Designing a minibinder against YpeA

The target is the YpeA protein of Candidatus Methanoplasma termitum, or possibly one domain of it.

Target sequence: MEIVRACEDDLPEILALQRLAFYDNSIRYGDPNMPPMPQTLDELRAESKGKVFLKAIENGKIVGTIRGHMDGEICRVSKVMVLPDHQNRGIAHKLLDAIEDEFRVRVFELKTGYLDDKNIHLYKKVGYVLTGEKFWETETLCFVRMRKEKNSPP

Starting binder, 92 residues: SDKELSDEEKEEEIEEILEEIREILKEKGYSEEEIENAVSVAGNMLFIAAVLGSSRTFREFVKDVKEIFEEEDAPKAILIKFHTALKRKLFN

The site comprises a helical stretch of the target from Pro12 to Ile27, the loop from Asp31 to Met37, a second loop from Leu83 to Asp85, and Lys61 on a strand. The binder faces it with helices 2 and 4. All structures and binding outcomes here are computed predictions, not laboratory measurements. Each round tests a mutation on the template, meaning the best design so far.

Round 1. Phenylalanine 47 to methionine changes a helix 2 residue that rests against the target's Pro12, Leu15, Ala16 and Arg19. Going by the prediction, my guess is that this greatly weakens binding. Methionine keeps the other contacts but loses Pro12, suggesting that a flexible chain covers this patch less well than a broad ring.

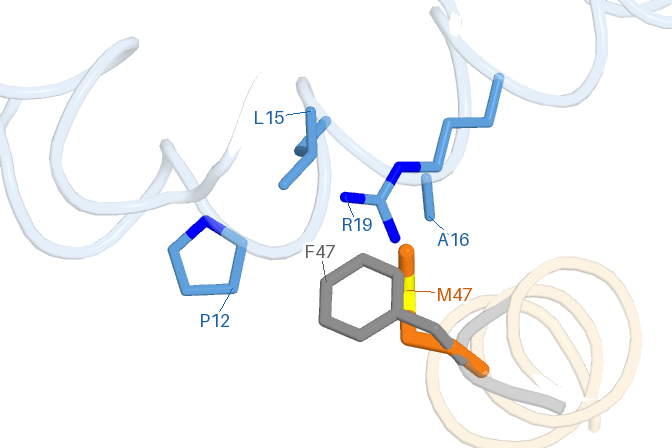
Phenylalanine 47 (gray) to methionine (orange), with the target's Pro12, Leu15, Ala16 and Arg19 in blue. The close-ups each come from a single predicted structure, whose polar contacts are dashed; the text goes by what most predictions agree on, which may be fewer bonds.

Round 2. Phenylalanine 47 to leucine replaces the same ring, which spans the target's Pro12 to Arg19. Relative to the template, this is predicted to be very detrimental to binding. The binder can no longer be placed reliably, so there are no new contacts to read. Hydrophobicity alone seems insufficient here.

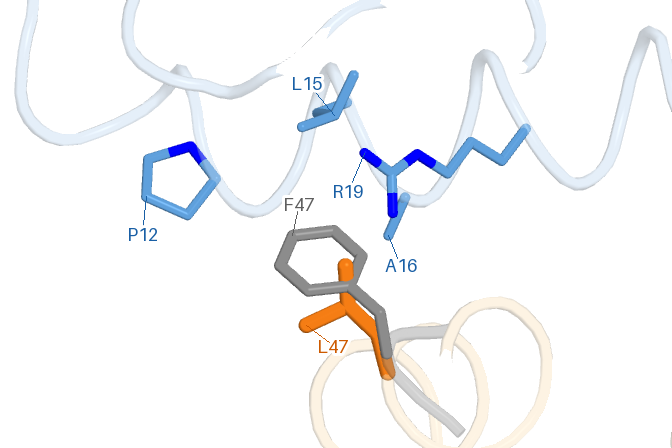
Phenylalanine 47 to leucine, with the target's Pro12, Leu15, Ala16 and Arg19.

Round 3. Methionine 45 to phenylalanine alters a helix 2 residue lying against the target's Tyr23. The model suggests that affinity stays about where it was. Phenylalanine also meets Tyr23, and pairing the rings apparently adds little. The template keeps methionine.

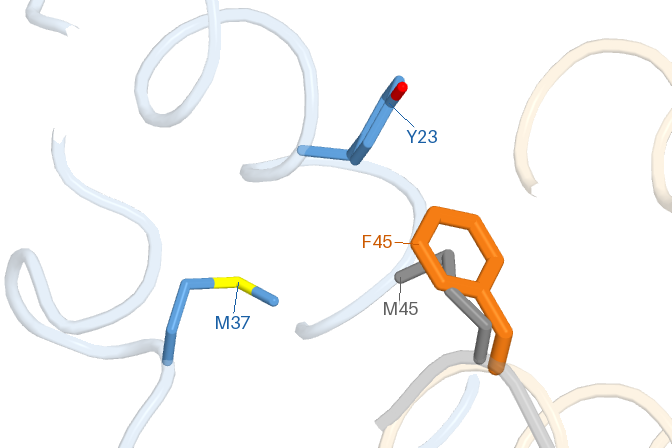
Methionine 45 to phenylalanine, with the target's Tyr23 and Met37.

Round 4. Asparagine 37 to lysine, in helix 2, replaces a residue that touches the target's Pro32 and hydrogen-bonds to its Asn33. Predicted affinity is similar to the template's. Lysine keeps the Pro32 contact without the hydrogen bond, which therefore seems dispensable. Asparagine stays.

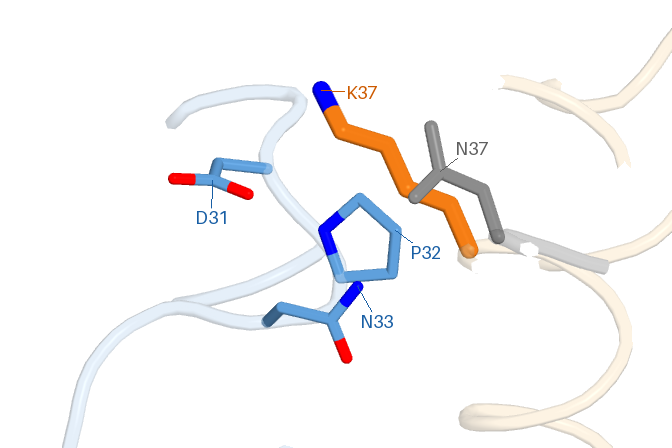
Asparagine 37 to lysine, with the target's Asp31, Pro32 and Asn33.

Round 5. Isoleucine 48 to leucine moves the branch of a helix 2 side chain nestled against the target's Ala16, Arg19 and Leu20. The variant's affinity is estimated to be far lower than the template's. No dependable binding arrangement emerges. Since these residues are isomers, shape probably matters here.

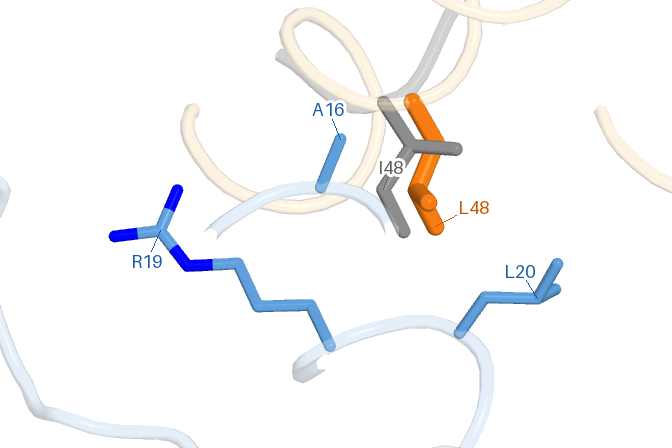
Isoleucine 48 to leucine, with the target's Ala16, Arg19 and Leu20.

Round 6. Alanine 74 to serine changes a binder loop residue with no consistent target contact. The variant shows improved predicted binding and becomes the template. Serine makes no lasting contact either, so the contacts do not explain the gain.

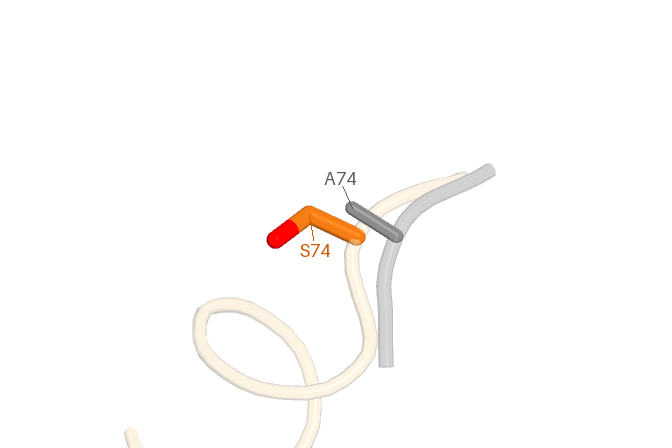
Alanine 74 to serine, with no target residue close enough to draw.

Round 7. Leucine 86 to methionine alters a helix 4 residue that only grazes the target's Leu20. From the modelling, I expect weaker binding. Methionine does settle against Leu20, so a fuller contact need not make a better design.

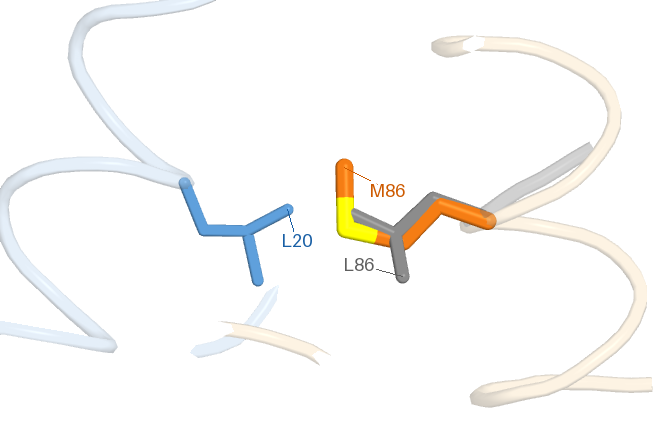
Leucine 86 to methionine, with the target's Leu20.

Round 8. Methionine 45 to histidine revisits the binder residue beside the target's Tyr23. This is predicted to be roughly neutral for binding. Histidine lies against Tyr23 and hydrogen-bonds to it, including through backbone. The binder's Ile48 also reaches Tyr23, while its Leu79 trades a backbone hydrogen bond with Tyr23 for contact with the target's Ile27. These changes may cancel, and methionine stays.

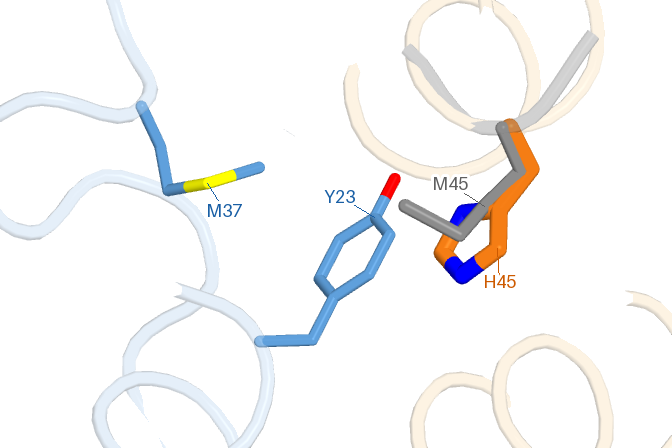
Methionine 45 to histidine, with the target's Tyr23 and Met37.

Round 9. Phenylalanine 91 to aspartate replaces a helix 4 ring that, in this template, contacts the target's Leu20, Leu83, Pro84 and Asp85. The model suggests lower affinity than before. The packing disappears and the new negative charge sits near Asp85, both plausible costs.

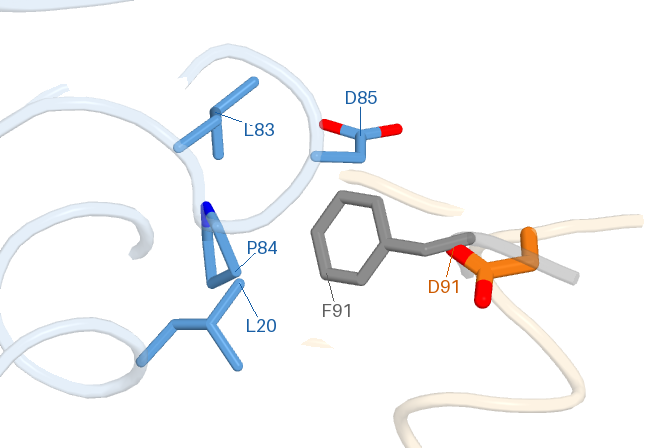
Phenylalanine 91 to aspartate, with the target's Leu20, Leu83, Pro84 and Asp85.

Round 10. Phenylalanine 47 to methionine returns, now on the Ser74 template, where the ring still covers the target's Pro12, Leu15, Ala16 and Arg19. Predicted affinity is far lower. Pro12 is again lost, supporting the inference that the ring's reach matters.

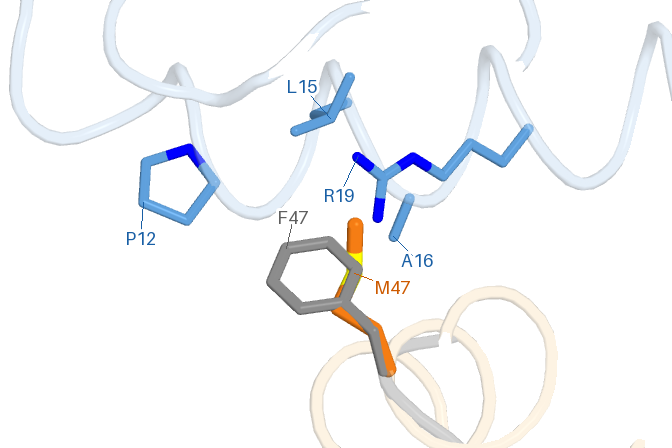
Phenylalanine 47 to methionine, with the target's Pro12, Leu15, Ala16 and Arg19.

Round 11. Leucine 52 to isoleucine changes a helix 2 residue touching the target's Ala16. Affinity is estimated to fall below the template's. Isoleucine still touches Ala16, so the contacts offer no explanation, though branching next to the backbone may suit this helix less well.

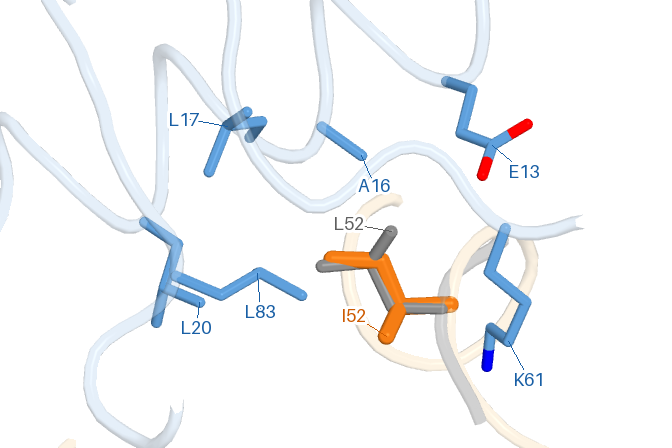
Leucine 52 to isoleucine, with nearby target residues including Ala16, Leu17 and Leu20.

Round 12. Phenylalanine 91 to arginine again replaces the ring against the target's Leu20 and Leu83 to Asp85. The variant shows reduced binding in the prediction. Arginine finds no stable partner, even with Asp85 nearby, although the binder's Leu90 now touches Leu20. With either charge unfavorable, lost hydrophobic packing is the likely shared cause.

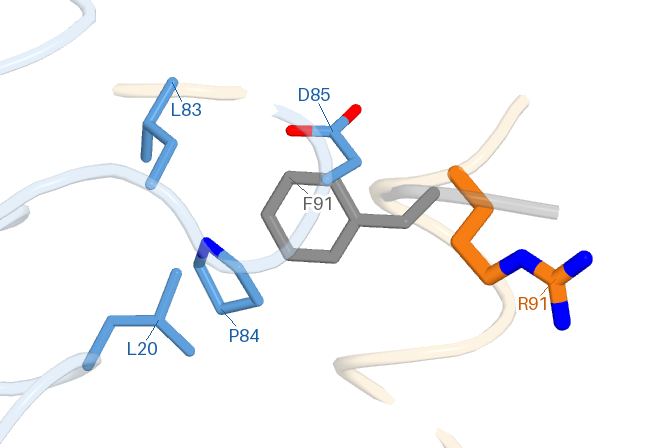
Phenylalanine 91 to arginine, with the target's Leu20, Leu83, Pro84 and Asp85.

Round 13. Leucine 86 to phenylalanine enlarges the binder residue that brushes the target's Leu20. My reading of the prediction is that binding weakens. The ring contacts Leu20, but the binder's Leu79 loses its backbone hydrogen bond with the target's Tyr23, and its Phe91 loses the target's Leu83. As with methionine, pressing closer to Leu20 may unsettle the fit.

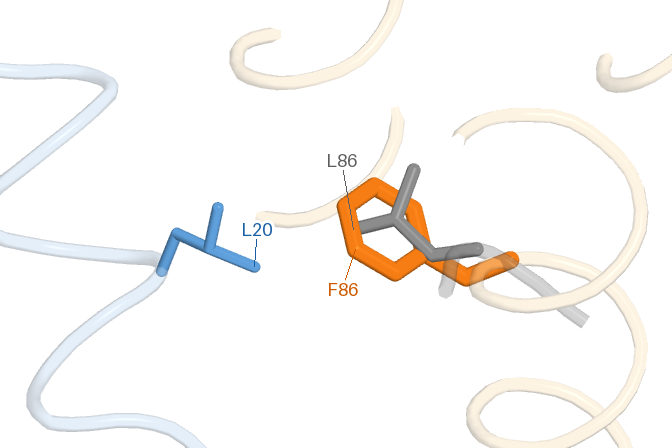
Leucine 86 to phenylalanine, with the target's Leu20.

Round 14. Serine 40 to glutamate changes a helix 2 residue that, in this template, makes only glancing contact with the target's Asn33. This is predicted to be strongly beneficial for binding, and the variant becomes the template. Glutamate lies against the target's Pro36. The binder's Asn44 gains packing and a hydrogen bond with the target's Tyr23, and its Lys87 forms a salt bridge with the target's Asp24. Meanwhile, binder residues Asn37, Val41 and Asn44 lose contacts with the target's Asn33, Pro32 and Met37, respectively. The longer side chain may reseat the binder more favorably.

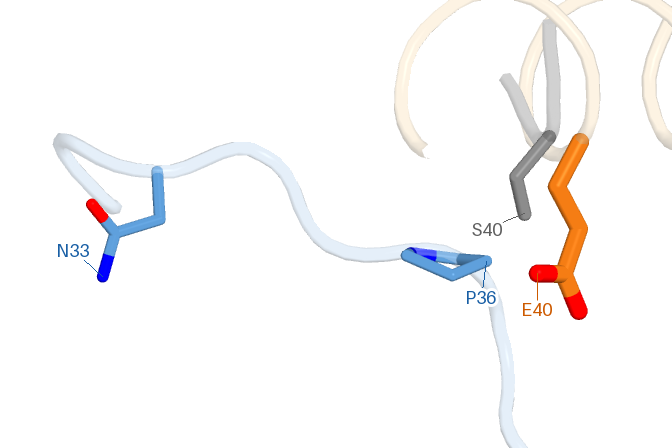
Serine 40 to glutamate, with the target's Asn33 and Pro36.

Round 15. Histidine 83 to asparagine alters a helix 4 residue that sits against the target's Tyr23, Asp24 and Ile27 and hydrogen-bonds to Asp24. The model suggests much lower affinity. Asparagine keeps these interactions except the packing against Asp24. The binder's Asn44 loses its hold on Tyr23, though its Leu79 engages Tyr23 and its Val41 regains the target's Pro32. Histidine's ring may help position both helices, which the hydrogen bond alone apparently cannot do.

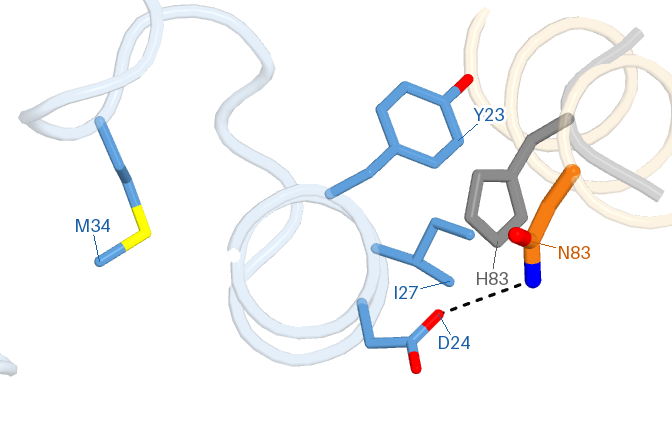
Histidine 83 to asparagine, with the target's Tyr23, Asp24, Ile27 and Met34.

Round 16. Asparagine 44 to aspartate changes a helix 2 residue that touches and hydrogen-bonds to the target's Arg19 and Tyr23. Predicted affinity is higher, and the mutation is kept. Aspartate preserves the packing and the Tyr23 hydrogen bond while forming a salt bridge with Arg19. Adding a complementary charge with almost no change in shape probably explains the gain.

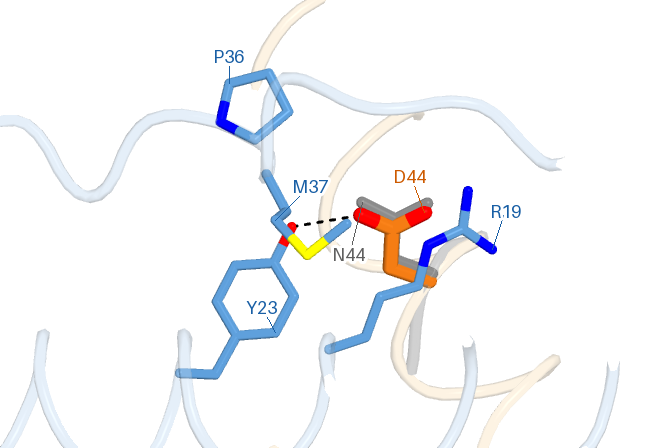
Asparagine 44 to aspartate, with the target's Arg19, Tyr23, Pro36 and Met37.

The best design carries alanine 74 to serine, serine 40 to glutamate and asparagine 44 to aspartate. It is predicted to bind far better than the starting binder, with a confidently modelled interface.

Final binder: SDKELSDEEKEEEIEEILEEIREILKEKGYSEEEIENAVEVAGDMLFIAAVLGSSRTFREFVKDVKEIFEEEDSPKAILIKFHTALKRKLFN

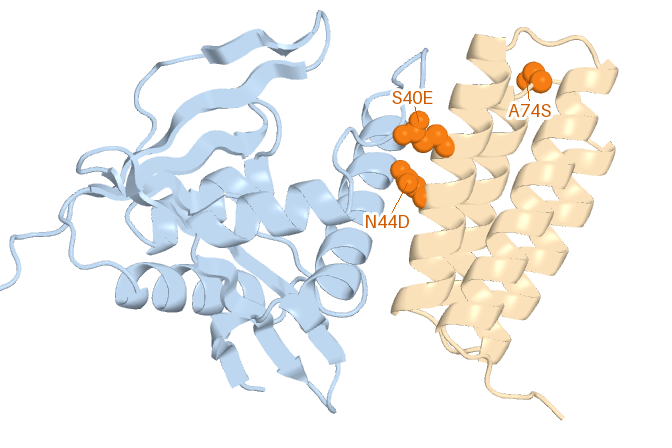
The final complex, with the target pale blue, the binder pale orange and the mutated side chains as orange spheres.

For this target, the predictions favor well-fitted hydrophobic side chains along its helical stretch. These are the binder's aromatic Phe47 over Pro12 to Arg19, Ile48 against Ala16, Arg19 and Leu20, and Leu52 beside Ala16. The binder's Phe91 adds a ring between the target's Leu20 and its Leu83 to Asp85 loop.

Around that core, they favor the binder's Asp44 paired with the target's Arg19, Glu40 against its Pro36, and His83 against its Tyr23 and Ile27. In the final model, the binder's His83 and Lys87 both engage the target's Asp24. Ser74 is favored for reasons that remain unclear, while binder positions 37 and 45 tolerate the substitutions tried.

The predictions argue against giving up the rings at binder positions 47 and 83, exchanging leucine and isoleucine at 48 or 52, placing a charge at 91, or pushing methionine or phenylalanine toward the target's Leu20 from position 86.